The starting design was an antibody Fv set against an HPr domain-containing protein from Eubacteriales, with its loops covering a helix and the neighbouring strands.

Target sequence: MNAFEFTYSGNTDLKQFLEDVQNCENEVWFETAQGDQLSLKSTLCQFILMSLSEHPESLSGAKVKGVGAHDREILSQYEKTI

Starting design: VH: QVQLQESGPGLVKPSETLSLTCTVSGFSISSYLWHWVRQAPGKGLEWLGVILYNGNTHYNTPFTSRLTISVDTSKNQFSLKLSSVTAADTAVYYCARNYLSYFDHWGQGTLVTVSS VL: EIVLTQSPDFQSVTPKEKVTITCRASQSVGSALHWYQQKPDQSPKLLIKHASQLNSGIPSRFSGSGSGTDFTLTINSLEAEDAATYYCQQYQTLPLTFGQGTKLEIK

In silico complex, binder last:
Amino acid sequence: MNAFEFTYSGNTDLKQFLEDVQNCENEVWFETAQGDQLSLKSTLCQFILMSLSEHPESLSGAKVKGVGAHDREILSQYEKTI
Amino acid sequence: QVQLQESGPGLVKPSETLSLTCTVSGFSISSYLWHWVRQAPGKGLEWLGVILYNGNTHYNTPFTSRLTISVDTSKNQFSLKLSSVTAADTAVYYCARNYLSYFDHWGQGTLVTVSS
Amino acid sequence: EIVLTQSPDFQSVTPKEKVTITCRASQSVGSALHWYQQKPDQSPKLLIKHASQLNSGIPSRFSGSGSGTDFTLTINSLEAEDAATYYCQQYQTLPLTFGQGTKLEIK
Repeated sequence: MNAFEFTYSGNTDLKQFLEDVQNCENEVWFETAQGDQLSLKSTLCQFILMSLSEHPESLSGAKVKGVGAHDREILSQYEKTI
Repeated sequence: QVQLQESGPGLVKPSETLSLTCTVSGFSISSYLWHWVRQAPGKGLEWLGVILYNGNTHYNTPFTSRLTISVDTSKNQFSLKLSSVTAADTAVYYCARNYLSYFDHWGQGTLVTVSS
Repeated sequence: EIVLTQSPDFQSVTPKEKVTITCRASQSVGSALHWYQQKPDQSPKLLIKHASQLNSGIPSRFSGSGSGTDFTLTINSLEAEDAATYYCQQYQTLPLTFGQGTKLEIK
């Protein structure tokens, strides 16, 4: 499987992002700058991210990691950097 | 420092409502996730549910009809109500803060006994 | 619901021994598994996060390994203060679930 990763932008519409992650076939990981990994398909991790979005600086430097062309295509709009 | 403390009656009669409050100090309850976990005497840990500061909740499946978790940001507290209790609800009840994916702070726990 | 089954339920151990505790999940949890230590009359304490990451302040004699369904907590040289009950806990799906616990006692 082809791995992909990109830096999470603080400008990302988090709600839309998490909805698109639900359409992914494989696991999607959110890795904090401290190295903690959150499974984005996990309901608990979605609650965590929504809580953190009230303080968007806490998401700075995070990375999104996944595998497979199908999932990369779904998430491709979020790979842009500004 | 974040500190959590459970409070409430230690004895509750069967069929009544168990009510506990977790008071948070050293940090604002307007962030993070806040959980209740219990442990029956001599038994393991059982997750009850979680609340976000905005009032959204998720409850463990067996408790969906009996459990209410609520937050009071003005008092920096969150609470548990468990209705229609039986002896099976006798346990030490813990409140906990969720940081990222793990419980980084726990209260001391409070024993609640359900007995006639 | 994901069931976590720990082994053994109980073990009497000698100081300096290597101790291994296992946790098996009823379905894959990836690396979404933590280990907690609980001493009598105390609240749980986080030891290992995300299957293998040692929590800050935890002695290096503790380690975790595994992914998917099979996980291991290892204490490389047991000390007397490690007598406690150990729980694995998964966070891959709600509801959050704990293993039944493994109690270690000193001989």

The structures and binding outcomes described here were all computed, and none was measured. Binder residues carry the prefix H: for the heavy chain or L: for the light chain, and target residues have no prefix. Numbering runs sequentially along each chain.

The target helix presented a hydrophobic face. Its Phe47 lay among H:Leu33, H:Leu52, H:His58 and L:Leu94, while Leu44 met L:Tyr91, L:Leu94 and L:Leu96. Further along, H:Tyr53 rested against Ser51 and Glu54. On the strands, H:Leu100 covered Thr32, Asp36 and Leu38, L:Lys49 formed a salt bridge with Asp36, and L:His50 hydrogen-bonded to the Gln37 backbone. Each design was made from the parent sequence, meaning the best one up to that point.

## Design 1

H:Y32V with H:L33R was predicted to bind more weakly, and was set aside. In the parent, the H:Tyr32 backbone bonded to Ser51, and H:Leu33 lay against Phe47 and Ile48. The variant could not be placed reliably. Burying arginine beside those nonpolar residues would plausibly be costly, although the valine may also have contributed.

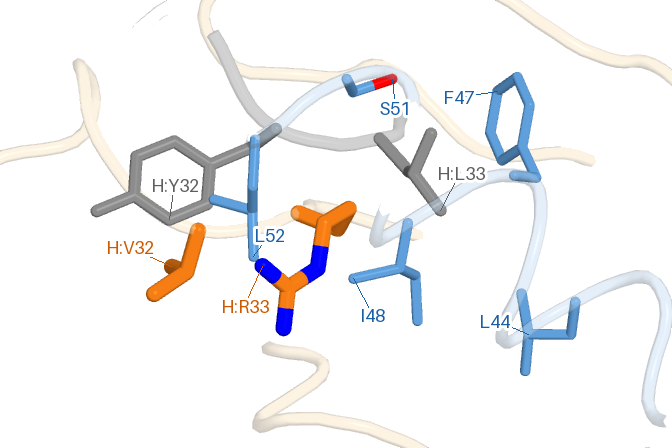
H:L33R and H:Y32V near Phe47, Ile48 and Ser51, with old side chains in gray, new ones in orange and target residues in blue. Here and below, any dashes link polar atoms that lie close in one sampled model; the description keeps to bonds found in a majority of the models.

## Design 2

Combining H:S31R, H:Y32F, L:H50Y and L:L96F gave a predicted loss, so the parent sequence stayed. H:Ser31 had only grazed the target, whereas the other positions had engaged Ser51, Gln37 and Leu44, respectively. Larger side chains may have crowded the interface, but no dependable structure emerged to show this.

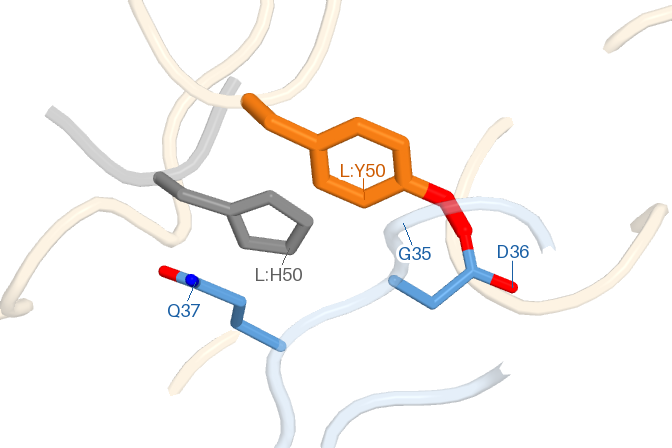
L:H50Y beside Gly35, Asp36 and Gln37.

## Design 3

H:H58K and H:L100S were predicted to improve binding, and both were carried forward. Lysine kept the contact with Phe47. Serine exchanged leucine's packing on the strands for a hydrogen bond to the Gln37 backbone. Elsewhere, H:Tyr99 gained a bond to Asp36 and the L:Ser31 backbone one to Glu27, while the L:Lys49 salt bridge disappeared. The benefit may have come from this wider rearrangement.

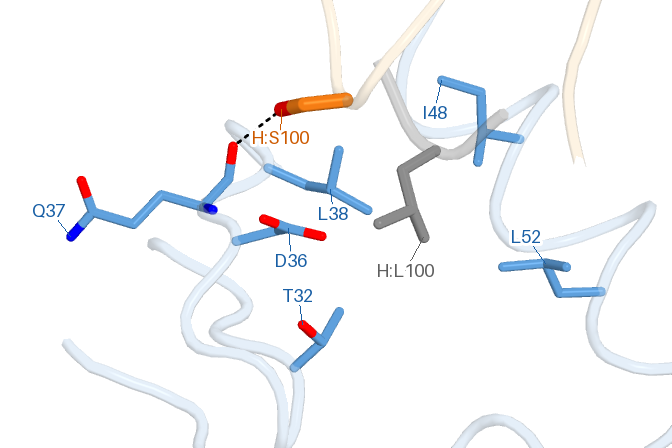
H:L100S among Thr32, Asp36, Gln37 and Leu38.

## Design 4

With H:S100L and L:Y91R, the design was less likely to bind, by the model, and was dropped. Its position on the target was uncertain. Leucine had already been accommodated at H:100 in the starting design, so suspicion fell on the arginine, which put a charge where the L:Tyr91 ring had covered Ser42, Leu44 and Cys45.

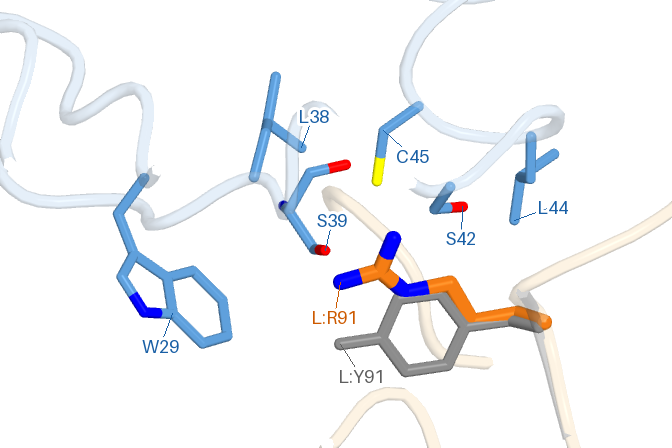
L:Y91R laid onto the parent's pose, near Ser42, Leu44 and Cys45.

## Design 5

H:N56L and L:Y91K brought a large predicted loss and were discarded. H:Asn56 had touched Phe47, and no trustworthy pose showed what leucine did there. A flexible cation had again replaced L:Tyr91, suggesting that the patch around Leu44 preferred the ring, though neither substitution at L:91 was tested alone.

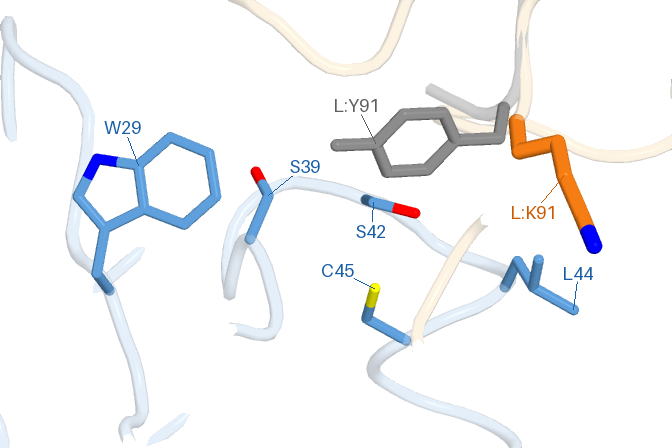
L:Y91K superimposed on the parent's pose, beside Trp29, Ser42, Leu44 and Cys45.

## Design 6

The pair H:V50Y and H:N54H was predicted to impair binding and was not kept. H:Val50 had lain at the fringe of Phe47, and H:Asn54 had hydrogen-bonded to Glu54. Tyrosine may have been too bulky, or histidine poorly shaped for that bond, but the modelled complex was too uncertain to decide.

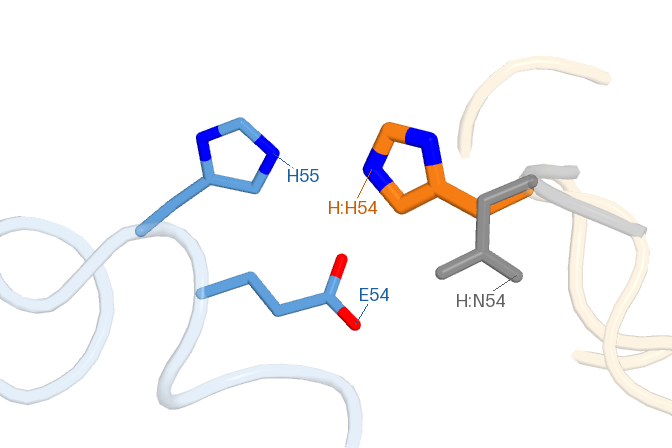
H:N54H laid onto the parent's pose, near Glu54 and His55.

## Design 7

H:S31N with L:Q92S left predicted binding about the same, and the parent sequence was retained. Neither residue at H:31 made a lasting contact. Serine at L:92 lost glutamine's bond to the Lys41 backbone but preserved the main-chain pairing with Thr43. The glutamine side chain therefore appeared dispensable.

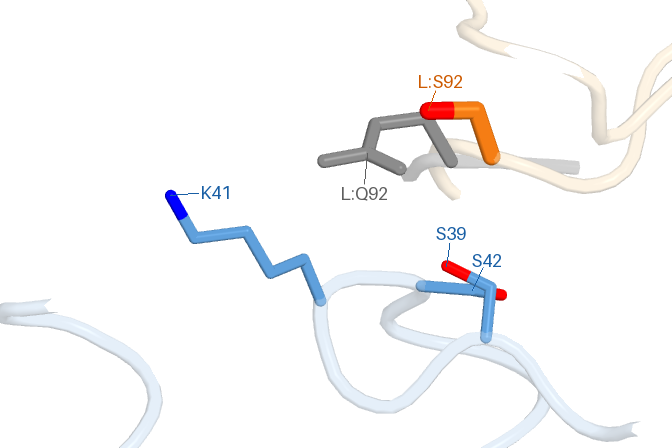
L:Q92S beside Ser39, Lys41 and Ser42.

## Design 8

The design carrying H:K58H and L:Q92L was predicted to bind more tightly and became the parent sequence. The restored histidine still met Phe47. L:Leu92 kept the main-chain bond to Thr43 and settled against Ser42 in place of bonding to Lys41. H:Tyr53 also reached Met50, and H:Asn98 reached Leu44. The added packing may have outweighed the losses, which included the bond from H:Asn54 to Glu54.

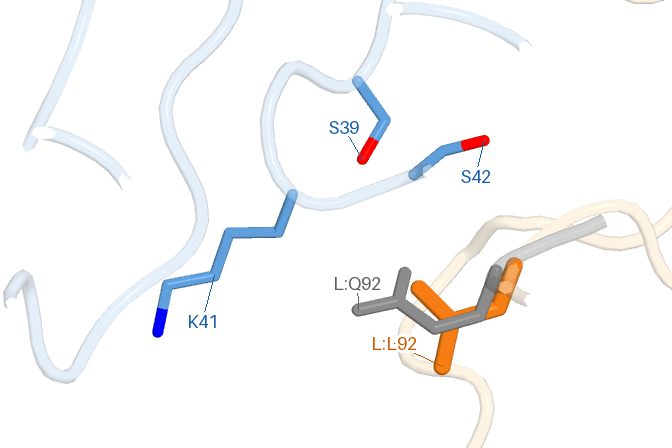
L:Q92L beside Ser39, Lys41 and Ser42.

## Design 9

A predicted loss followed H:Y53V, H:S101G, L:S31P and L:H50N, and none was kept. H:Tyr53 had spanned Met50, Ser51 and Glu54, whereas valine reached only Ser51. Proline lost the backbone bond to Glu27, asparagine preserved the bond to Gln37, and glycine, like serine, made only glancing contact. Reduced coverage of the helix was one possible cause, despite new hydrogen bonds elsewhere.

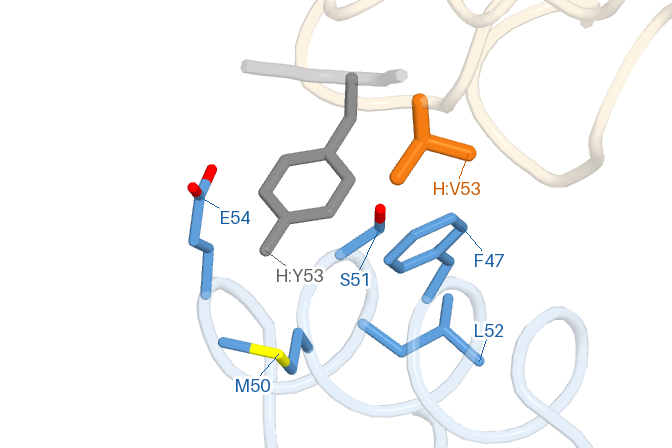
H:Y53V near Met50, Ser51 and Glu54.

## Design 10

H:N98W and L:L92T made the design far less likely to bind, by the model, and were rejected. The original side chains had rested on Leu44 and Ser42, respectively, and the variant had no well-defined pose. Since L:92 had accepted a small polar residue in design 7, crowding by tryptophan seemed the likelier explanation.

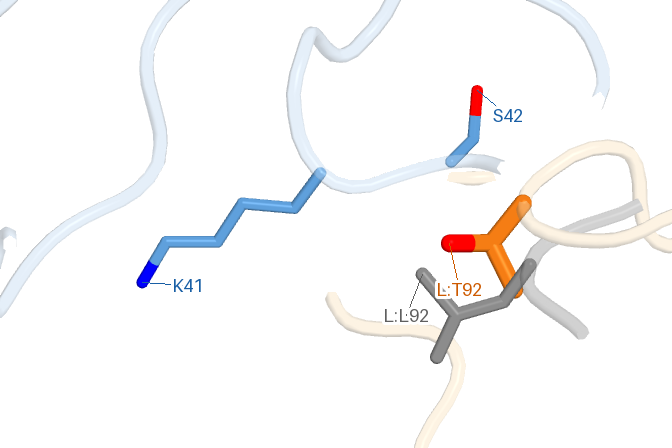
L:L92T next to Lys41 and Ser42.

## Design 11

H:Y99K together with L:L92H was predicted to bind more weakly, leaving the parent sequence unchanged. Lysine, like tyrosine, only brushed Asp36 and formed no salt bridge despite its opposite charge. Histidine kept the backbone bond to Thr43 but lost the packing against Ser42. H:Tyr53 also lost its packing along the helix, so the cost may have arisen partly away from the substitutions.

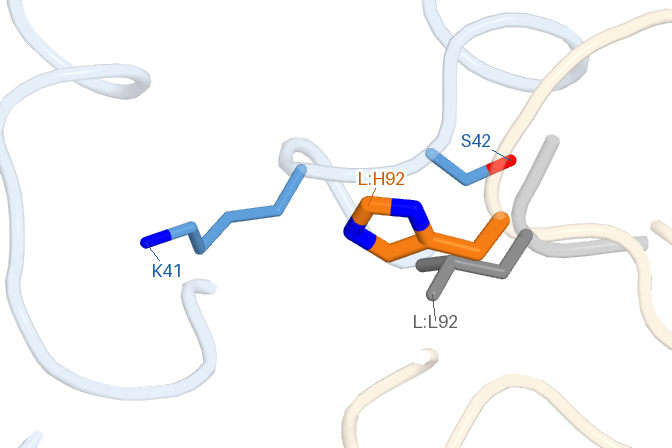
L:L92H next to Lys41 and Ser42.

## Design 12

H:L33A, H:N98D, H:S100L and L:G30D produced a large predicted gain, and all entered the parent sequence. Leucine at H:100 extended the contact from Asp36 to Leu38, a suitable hydrophobic partner. However, alanine gave up Ile48, H:Asp98 barely reached Leu44, and L:Asp30 sat close to the like-charged Glu27. The contacts did not explain so large a gain, and no single substitution could be credited.

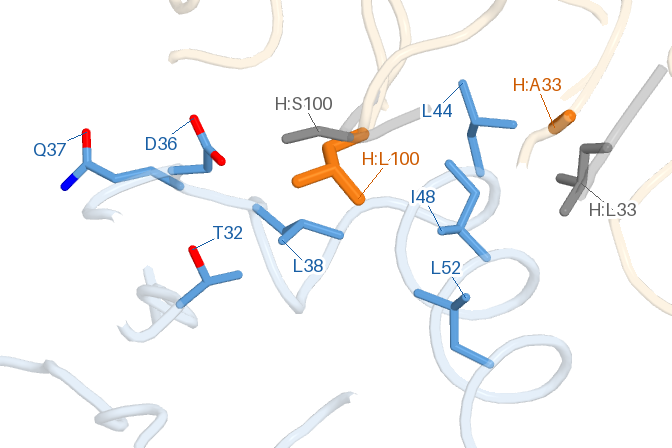
H:S100L and H:L33A among Asp36, Leu38, Leu44 and Ile48.

## Design 13

Together, H:L52G, H:N54P, H:S101N and L:H50Y were predicted to impair binding severely, and were discarded. No reliable complex was obtained. Glycine removed a side chain that had met Phe47, and proline replaced a residue bonded to Ser51 and Glu54, so both may have distorted CDR-H2. The other substitutions added bulk near Leu44 and where L:His50 had met Trp29 and Gln37.

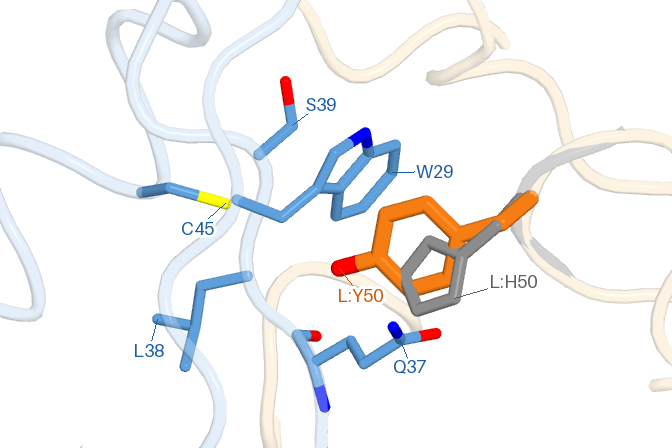
L:H50Y superimposed on the parent's pose, near Trp29, Gln37 and Leu38.

## Design 14

Predicted binding was essentially unchanged by L:S31H and L:L92H, which were not adopted. L:His31 preserved the hydrogen bonds to Glu27 and added packing against Glu27 and Trp29. L:His92 lost contact with Lys41 but held the backbone bond to Thr43. Either both positions were tolerant or their effects cancelled.

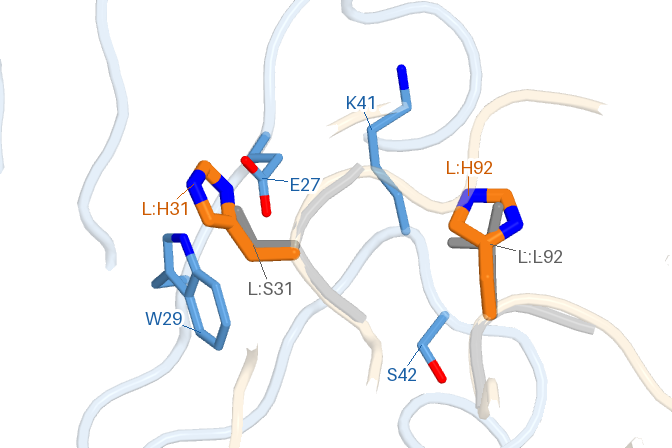
L:S31H and L:L92H with Glu27, Trp29, Lys41 and Ser42.

## Design 15

The set H:L52I, H:Y53N, H:Y99N and L:L92H gave a predicted loss and was not carried forward. Isoleucine still met Phe47, and the L:92 backbone still paired with Thr43. Neither asparagine held a steady contact, whereas H:Tyr53 had engaged Ser51 and H:Tyr99 had engaged Asp36. The short amides probably lacked the reach and surface of the rings.

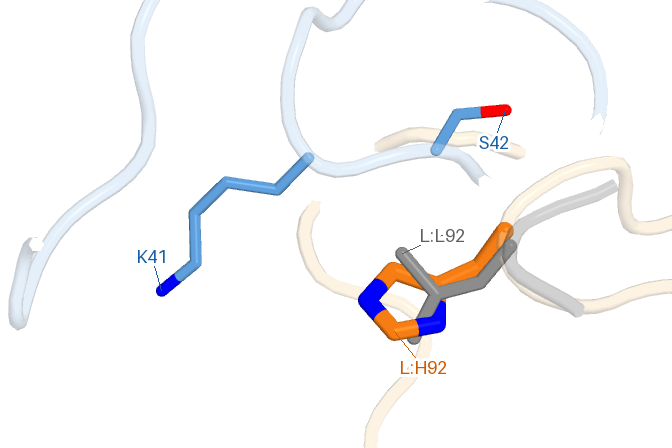
L:L92H beside Lys41 and Ser42.

## Design 16

With H:H58W and H:L100R, the design was predicted to bind far more weakly, and the parent sequence stood. Tryptophan remained on Phe47, while arginine added hydrogen bonds to Thr32 and Gln34 and a salt bridge to Asp36. Meanwhile H:Tyr53 and H:Asn54 lost packing against Ser51, and L:Leu94 left Phe47. The contacts alone did not account for the size of the loss, to which crowding or the cost of stripping water from arginine may have contributed.

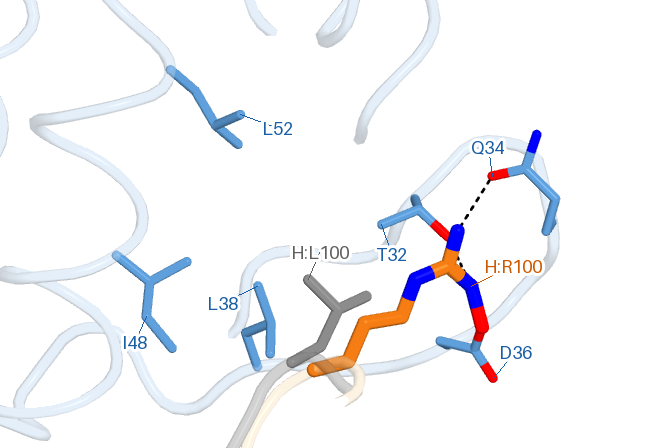
H:L100R among Thr32, Gln34, Asp36 and Leu38.

## What the predictions favored

Design 12 was the best overall, with a confidently modelled interface and a large predicted gain over the start. Its net substitutions were H:L33A, H:N98D, L:G30D and L:Q92L.

Final design: VH: QVQLQESGPGLVKPSETLSLTCTVSGFSISSYAWHWVRQAPGKGLEWLGVILYNGNTHYNTPFTSRLTISVDTSKNQFSLKLSSVTAADTAVYYCARDYLSYFDHWGQGTLVTVSS VL: EIVLTQSPDFQSVTPKEKVTITCRASQSVDSALHWYQQKPDQSPKLLIKHASQLNSGIPSRFSGSGSGTDFTLTINSLEAEDAATYYCQQYLTLPLTFGQGTKLEIK

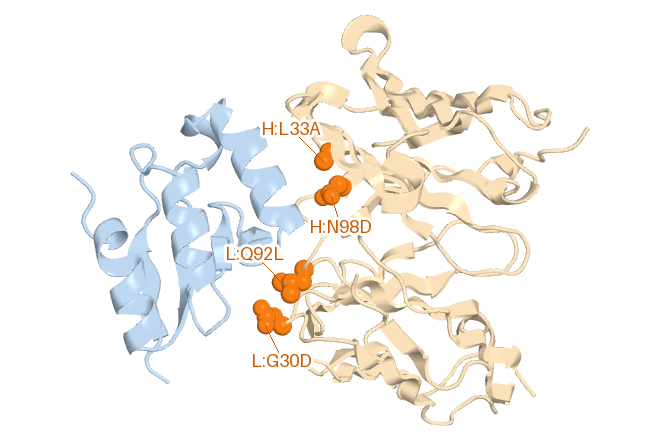
The whole final complex, with the target in pale blue, the binder in pale orange and side chains that differ from the start as orange spheres.

The predictions favored a closely fitted, largely nonpolar cover for the target helix. H:Leu52, H:His58 and L:Leu94 surrounded Phe47, L:Leu96 met Leu44, and the L:Tyr91 ring lay over Ser39, Ser42 and Cys45. An aromatic residue at H:53 and a small amide at H:54 held the region of Ser51 and Glu54.

On the strands, the favored design placed tyrosine at H:99 against Asp36, leucine at H:100 against Leu38, and histidine at L:50 against Trp29 and the Gln37 backbone. Serine also served at H:100 in earlier parents. L:92 bonded to Thr43 through its main chain and accepted several side chains, while alanine at H:33 and aspartate at H:98 and L:30 were supported only as part of a group.

Because substitutions always came in combination, the features to avoid remained inferences. Designs fared worse in the predictions when they carried a positive charge at H:33, L:91, H:99 or H:100, a larger aromatic residue at H:50, H:58, H:98 or L:50, glycine and proline in CDR-H2, or short replacements for the interface tyrosines. Preserving the fit around the helix appeared to matter more than adding hydrogen bonds or salt bridges.